The surface this binder covers is a patchwork of charge and grease. Two stretches of target helix supply most of it, with a loop tyrosine, a loop arginine and a strand glutamate filling in around them. Acidic, basic and hydrophobic side chains sit close together, so a binder has to match each one locally. The target is a diguanylate cyclase from a Chloroflexota bacterium, a member of the enzyme family that makes the bacterial messenger cyclic di-GMP.

Every structure and every binding outcome described here was computed; none was measured in a laboratory.

Target sequence: MREGRLTRNTLRVLVVEDNPGDVGLVRAALEDSTISFEIDNVTSPKSCRHALESERYDIILLDYSLPGENGLDFLRSISGKKHVPPIIMLTGQGDELIAKDAIRAGASDYCAKGRINSTTLTRAILEALEKARLEAEEERQREEADRRAVTDPLTGLYNRTYLADALEKECRRAKRYGSPLSCLMLDLDDLQDINDKRGHLEGDSVLRQVAIAIGNSVREIDIAARYGGDEFCVLAPETGLEGAMQLAERLRFAVAAMEVRAGSRSARITVSIGVFSPATMNQLRPTTLLDHAETALRKAKLTGKNQVCNYTVPSIGVA

Starting binder, a 64-residue minibinder: GDDDDDDDERRENLRRFRYRFRMFRDLIGVYRRKIANGEDPDDEEEMRLVIRDFINWARELFRR

Structure prediction before any mutation:
Amino acid sequence: MREGRLTRNTLRVLVVEDNPGDVGLVRAALEDSTISFEIDNVTSPKSCRHALESERYDIILLDYSLPGENGLDFLRSISGKKHVPPIIMLTGQGDELIAKDAIRAGASDYCAKGRINSTTLTRAILEALEKARLEAEEERQREEADRRAVTDPLTGLYNRTYLADALEKECRRAKRYGSPLSCLMLDLDDLQDINDKRGHLEGDSVLRQVAIAIGNSVREIDIAARYGGDEFCVLAPETGLEGAMQLAERLRFAVAAMEVRAGSRSARITVSIGVFSPATMNQLRPTTLLDHAETALRKAKLTGKNQVCNYTVPSIGVA
Amino acid sequence: GDDDDDDDERRENLRRFRYRFRMFRDLIGVYRRKIANGEDPDDEEEMRLVIRDFINWARELFRR
Repeated sequence: MREGRLTRNTLRVLVVEDNPGDVGLVRAALEDSTISFEIDNVTSPKSCRHALESERYDIILLDYSLPGENGLDFLRSISGKKHVPPIIMLTGQGDELIAKDAIRAGASDYCAKGRINSTTLTRAILEALEKARLEAEEERQREEADRRAVTDPLTGLYNRTYLADALEKECRRAKRYGSPLSCLMLDLDDLQDINDKRGHLEGDSVLRQVAIAIGNSVREIDIAARYGGDEFCVLAPETGLEGAMQLAERLRFAVAAMEVRAGSRSARITVSIGVFSPATMNQLRPTTLLDHAETALRKAKLTGKNQVCNYTVPSIGVA
Repeated sequence: GDDDDDDDERRENLRRFRYRFRMFRDLIGVYRRKIANGEDPDDEEEMRLVIRDFINWARELFRR
């Protein structure tokens, strides 16, 4: 490997080894490789921790036998932490039990010092890097699949299944900590008229645009979900009635201000919103939040639409 | 007249029932999973309350 072209592809190796002879063996093996390596050496776990705080490395070669703290204990202490690269444990002759323990503790591989040469060490490093790359790709794919399982495909908001889990979790959390929790139920006004005049594809376009407005109006900790066909639910942790009414008005204004493109024409749409903020612990139940927010929503619909109503106790004895 | 209003209300109530039943099913799934995992001793009672609330809500929705 020559320095010019491959300098930008040079792999940085941190060798954690206190024996100068063993450091020399590793350096010689890596310098004789077809891959370009930049090698730093530290002699203790303390120095390794310091180096990892100030530098980024592609791989760590970690000796089992270190002063102060053996390599296996050190491996356990740093394995899986942020910015820690793949680790290959360097072992002495006949230490197969140590090798198994190193893998269980999070090492990517191990290498016997008596078998180190340019070929074996380079291969171990490249295999560790490829394994790490594949694991990162699998994690990314799993996170994407998880996200698809919890979101509504039309709007990108959370789906009903995620909302059910969030409702239970946030009610229990609010009970535990005595913190406020609010539920907002939103329903688009007259979406059926758009569907009837323009077709479901244009209604779907309206839903997507409204969902963007909702998503832009809520905090990261808020849960915005598509509840039904033209209904949305926002669950707002650590938010009492006053804050929930302010959020609801912000959402209502954001939707009302939109110029929604539906085919070759634009349209305006409004939203009615029902708000419920529990005042007592026995109201912190998923079904109570949904029922009371929906009751408030129906009031908003029946008394003019394009407005926010909060839940009030129904009159008794009128039935 | 009154027959037209009753038909519209009936259609709306069926729509509301459909959406709430789907949410109820999902909530029951949450509690069943939590109970199977032994996560909280109150989960069985909370699930009973969710069931009771849904049944009472459905009865009121269709009482008229």

On the target, one helical stretch runs from R160 to K175 and the other from P286 to R298, with Y227, E231 and R285 nearby. The binder lays two helices across them. Helix 1 makes most of the contacts: M23 sits among R160, L163, A164, Y227 and L290, while R16 and R20 form salt bridges with E294. Helix 2 adds E46, paired with K175, and D53, paired with R285. Each round below is judged against the parent, meaning the best design so far.

## Round 1: R22E, D53E and R64Q

This round makes three substitutions in the starting design: R22E in helix 1, D53E in helix 2 and R64Q at the C-terminal end. Together they outperform the parent in silico by a wide margin, and the triple variant becomes the new parent. Binder R22 lies against target R160, one positive charge on another; E22 keeps that contact and adds a salt bridge. D53 already pairs with R285 and hydrogen-bonds to T287, and E53 keeps both while also reaching T288, including its backbone. Residue 64 has no steady contact before or after. The likeliest reason for the gain is better charge matching, though the round can't divide the credit among the three.

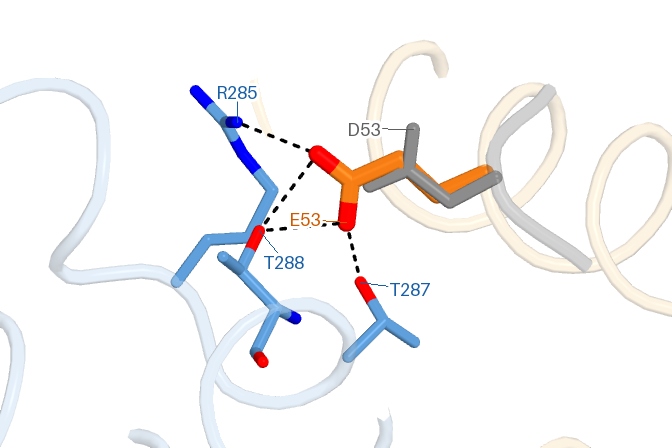
Close-up of D53E with target residues R285, T287 and T288; the old side chain is gray, the new one orange and the target blue. Throughout, dashed lines are the polar contacts of just the one model drawn; the discussion ignores those that don't recur across predictions.

## Round 2: E9Q, D26L and G29A

All three substitutions fall in helix 1: E9Q, D26L and G29A. The set is expected to enhance affinity, and it is carried forward. In the parent, D26 hydrogen-bonds to T161 and lies against it. L26 gives up the hydrogen bond but rests on both T161 and R160. Positions 9 and 29 have no steady target contact in either version, and M23 loses its touch on L167. Leucine's larger hydrophobic surface may repay the lost hydrogen bond, but alanine is also a better helix former than glycine, so the source of the gain stays open.

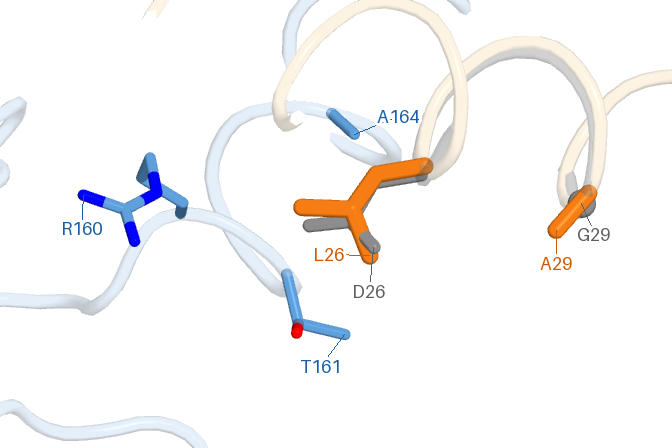
Close-up of D26L and G29A with target residues R160, T161 and A164.

## Round 3: V30I

A single substitution, V30I, falls midway along the binding face of helix 1. It is predicted to be harmless, neither gaining nor losing noticeably, so the parent stays. V30 sits against A164, D165 and E168, and I30 touches the same three. Around it, V19's predecessor Y19 gains contact with Y227 and L26 with A164, while R33 loses a salt bridge with D165. The flat result probably reflects how alike the two side chains are: both are branched and hydrophobic, and isoleucine is only slightly larger.

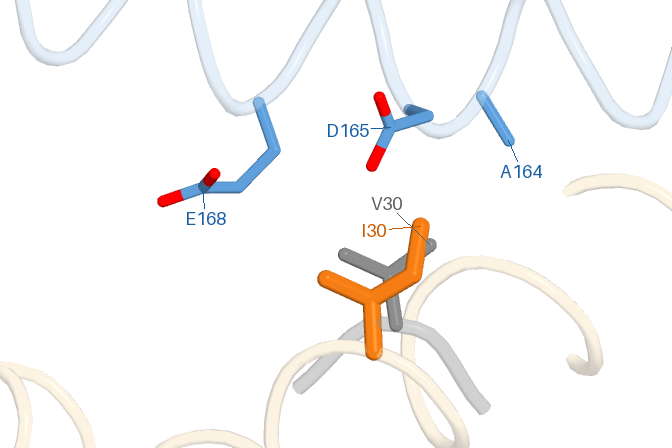
Close-up of V30I with target residues A164, D165 and E168.

## Round 4: Y19E

Here Y19, near the start of the binding face of helix 1, becomes glutamate. Y19E is predicted to destabilize the complex severely, and the parent is kept. The tyrosine lies against G228 and hydrogen-bonds to the backbone of G229. For the variant, the modelling settles on no reliable bound arrangement, so there are no new contacts to read. A plausible reason is that glutamate puts a full negative charge where a mostly hydrophobic ring had been.

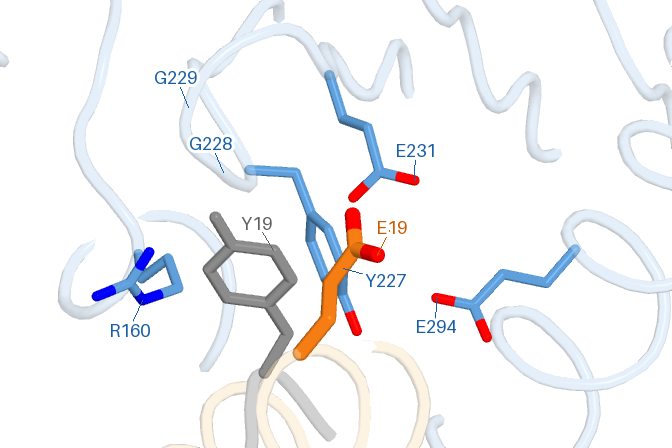
Close-up of Y19E, laid onto the earlier design's pose, with target residues R160, Y227, G228, G229, E231 and E294.

## Round 5: Y19V

The same position is changed again, this time to valine. Y19V outperforms the parent in silico and becomes the new parent. The tyrosine's contact with G228 and its hydrogen bond to G229 both go. In exchange, V19 nestles against the target's Y227, and neighboring R20 gains a hydrogen bond to the backbone of L290. Since this substitution stands alone, the predicted gain belongs to it. Valine is small, uncharged and hydrophobic, which probably suits a place beside an aromatic ring.

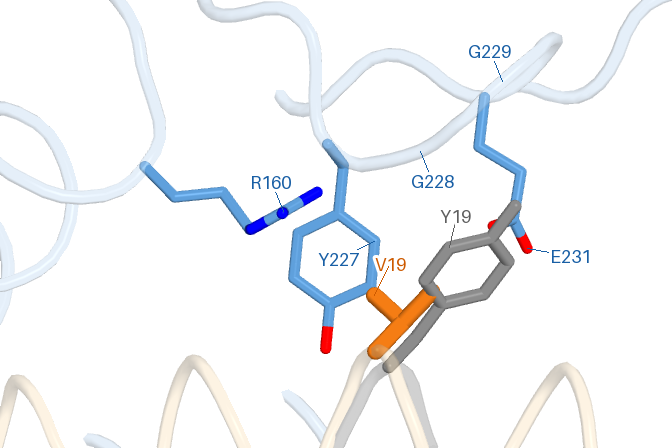
Close-up of Y19V with target residues R160, Y227, G228, G229 and E231.

## Round 6: E22L, D40K and E53I

This round combines E22L in helix 1, D40K in the loop between the helices and E53I in helix 2. The combination is predicted to be very harmful, and the parent stands. In the parent, E22 lies against R160, D40 only grazes R172, and E53 holds R285 by a salt bridge and T287 and T288 by hydrogen bonds. The variant yields no dependable pose. Each change removes a negative charge near a target arginine, which may well be the common fault, but the round can't say which loss matters most.

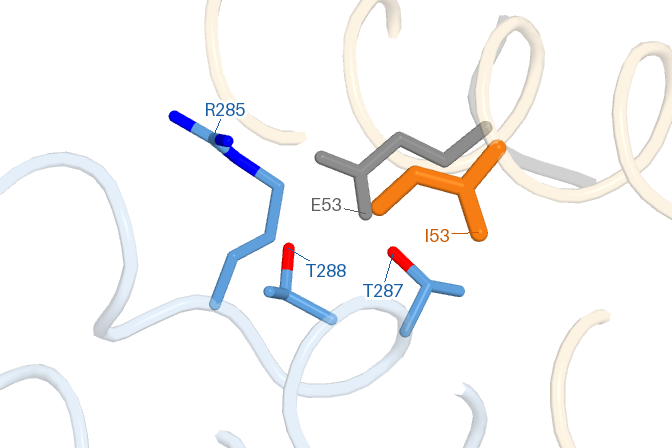
Close-up of E53I, laid onto the earlier design's pose, with target residues R285, T287 and T288.

## Round 7: R15N, R16W and E22D

Three helix 1 positions change: R15N, R16W and E22D. The variant underperforms the parent by a wide margin in silico and is dropped. R15 loses its salt bridge with E231, and N15 finds no steady partner. R16 loses its salt bridge with E294, although W16 still lies against E294 and R298. D22, by contrast, keeps its contact with R160 and forms a salt bridge there. R20 also loses its hydrogen bonds to Y227 and the L290 backbone. The loss of two positive charges facing target acids is a reasonable suspect, though the three changes aren't separated.

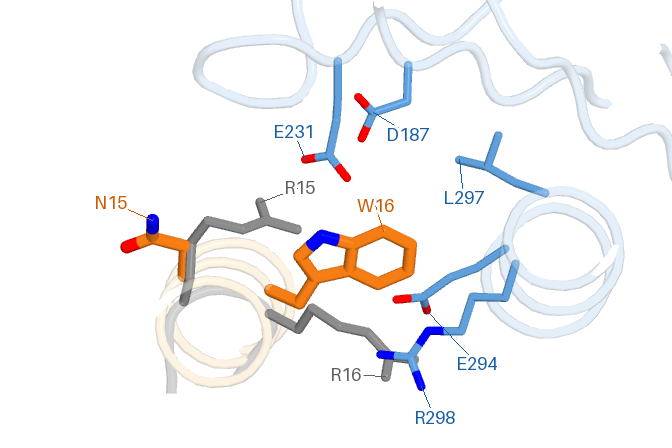
Close-up of R16W and R15N with target residues D187, E231, E294, L297 and R298.

## Round 8: Y31H

Y31, further along helix 1, is replaced by histidine. Alone, Y31H is expected to reduce affinity greatly, so the parent is retained. Y31 rests against E168, its one listed contact, and the variant gives no trustworthy pose to compare. Histidine is smaller and more polar than tyrosine, so it may cover this spot less well. Even so, one contact seems little to account for so large a drop.

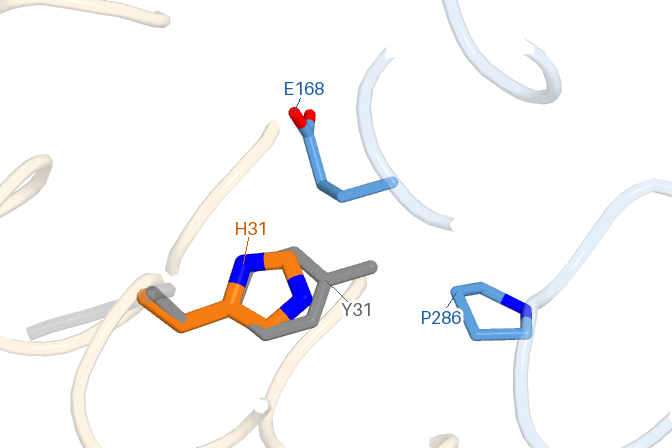
Close-up of Y31H, laid onto the earlier design's pose, with target residues E168 and P286.

## Round 9: R16A, V19F and R20N

The substitutions are R16A, V19F and R20N, all in the early part of helix 1. Together they are predicted to destabilize the complex severely, and the parent remains. The binder shifts on the target, and none of the three new side chains keeps a steady contact. Gone are the salt bridges from R16 and R20 to E294, R20's hydrogen bonds to Y227 and the L290 backbone, and V19's contact with Y227. R15 loses E231 as well. Removing both arginines probably loosens the hold on E294; what phenylalanine does at position 19 by itself remains unknown.

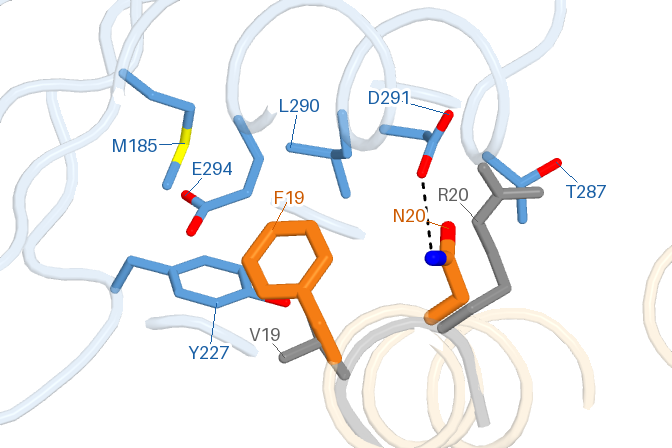
Close-up of V19F and R20N, with the old binder laid onto the new pose, and target residues M185, Y227, T287, L290, D291 and E294.

## Round 10: E22F

Position 22 is now tested alone, with phenylalanine in place of glutamate. E22F is predicted to be harmful, and the parent holds. The contact list barely registers the change: both side chains lie against R160. What differs is charge. Phenylalanine offers no negative partner for the arginine, which is the likely reason for the poorer result.

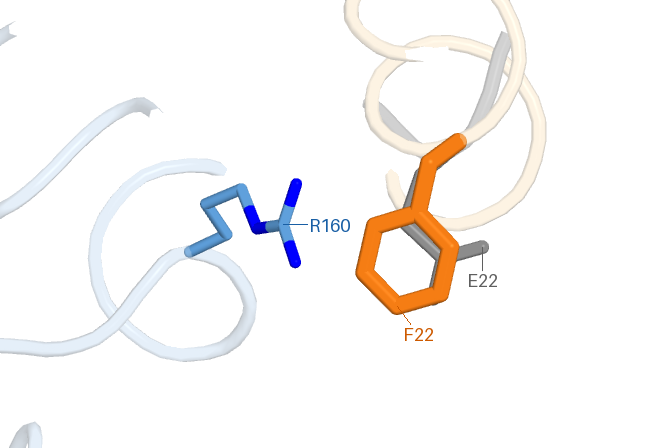
Close-up of E22F with target residue R160.

## Round 11: E22D, Y31H and E53M

This round joins E22D, Y31H and E53M. The trio falls far below the parent in silico and is not carried forward. D22 keeps R160 and gains a salt bridge with it. H31 makes only glancing contact with E168. M53 still touches T287 but loses the salt bridge with R285 and the hydrogen bonds to T287 and T288. W57 also lets go of D291. Y31H was very harmful alone, so it may account for much of the fall, with the uncharged M53 perhaps adding to it.

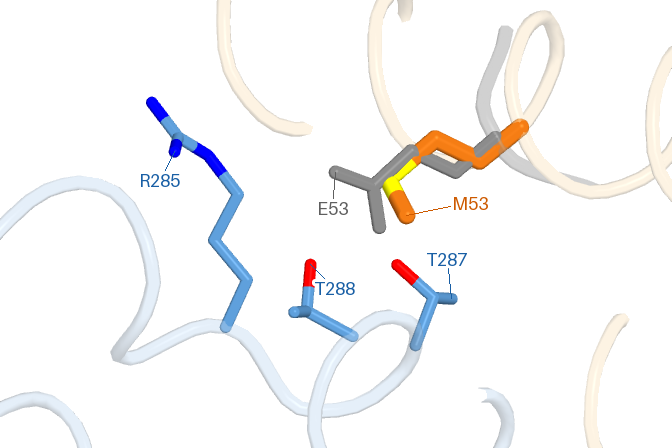
Close-up of E53M with target residues R285, T287 and T288.

## Round 12: E22G, K34A and E53D

The changes are E22G and K34A in helix 1 and E53D in helix 2. The set is expected to reduce affinity greatly, leaving the parent in place. G22 scarcely meets R160, and A34 loses K34's salt bridge with E168. D53 keeps R285 and T287 but no longer reaches T288, and E46 loses its salt bridge with R285. Two of the new side chains are simply too small to replace what was there, which is probably part of the trouble.

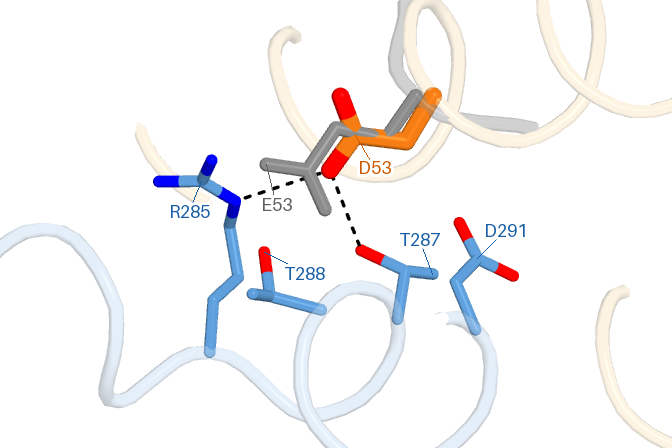
Close-up of E53D with target residues R285, T287, T288 and D291.

## Round 13: V30L, R33K and W57Y

V30L and R33K alter helix 1, and W57Y alters helix 2. This combination underperforms the parent in silico, which keeps its place. L30 holds on to E168 but leaves A164 and D165. K33 keeps the positive charge yet loses the salt bridge with D165, and Y57 makes only faint contact with D291 and E294. E46 and V50 also lose R285. Thinner contact at several points at once is the likely cause, with no single culprit. The R33 salt bridge also vanished in round 3 without a penalty, so its loss alone is a weak explanation.

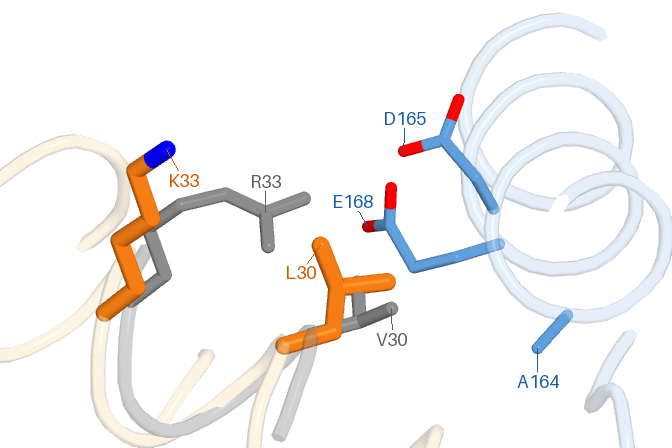
Close-up of V30L and R33K with target residues A164, D165 and E168.

## Round 14: R16S, Y31E and E46L

The substitutions are R16S and Y31E in helix 1 and E46L in helix 2. Together they are predicted to be very harmful, and the parent survives. In it, R16 pairs with E294, Y31 rests on E168, and E46 bridges K175 and R285. No convincing pose emerges for the variant. Y31E would set one negative charge near another, E168, and the other two changes discard charges that had partners; this mismatch is the probable reason, though the shares can't be told apart.

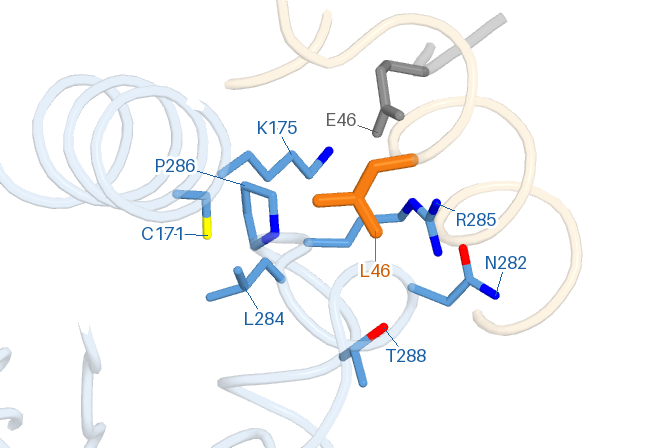
Close-up of E46L, laid onto the earlier design's pose, with target residues C171, K175, N282, L284, R285, P286 and T288.

## The best design

The best design is the parent set in round 5. It carries R22E, D53E, R64Q, E9Q, D26L, G29A and Y19V, and is predicted to bind far better than the starting binder.

Final binder sequence: GDDDDDDDQRRENLRRFRVRFEMFRLLIAVYRRKIANGEDPDDEEEMRLVIREFINWARELFRQ

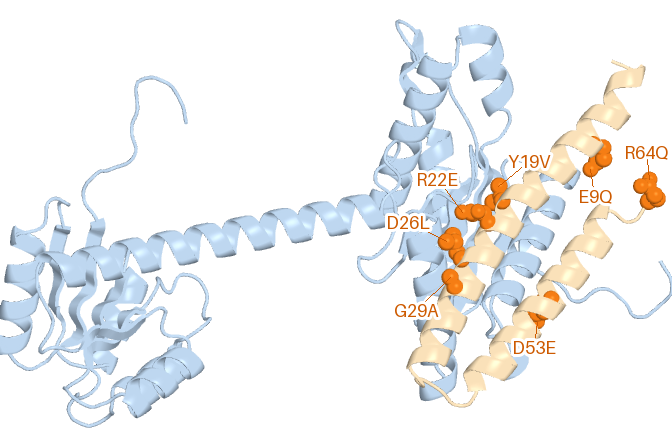
The whole final complex, with the target pale blue, the binder pale orange and the side chains that differ from the start shown as orange spheres.

## What this target wants from a binder

The predictions favor a helix 1 that alternates hydrophobic contact with well-placed charge. Position 19 gives the clearest lesson: small, hydrophobic valine beside Y227 does better than tyrosine, and glutamate fails badly. Position 31 favors tyrosine, since histidine alone is very harmful. Position 30 accepts valine or isoleucine equally; leucine appeared only in a losing group.

Opposite R160, position 22 favors glutamate. Phenylalanine alone is worse, while aspartate, leucine and glycine were seen only in losing combinations. At position 53, glutamate is favored for reaching R285, T287 and T288 together, but every test there came with other changes. The same caution covers arginine at 15, 16 and 20, facing E231 and E294, and glutamate at 46, facing K175 and R285: losing them always coincided with a poor result, never in isolation. Leucine at 26 arrived in a winning group, so it is promising but unproven.

What the predictions advise against is placing an acid at position 19, and, more tentatively, stripping charges that already have partners or setting like charges face to face. A kept contact is no guarantee either: F22 still touches R160 and still does worse.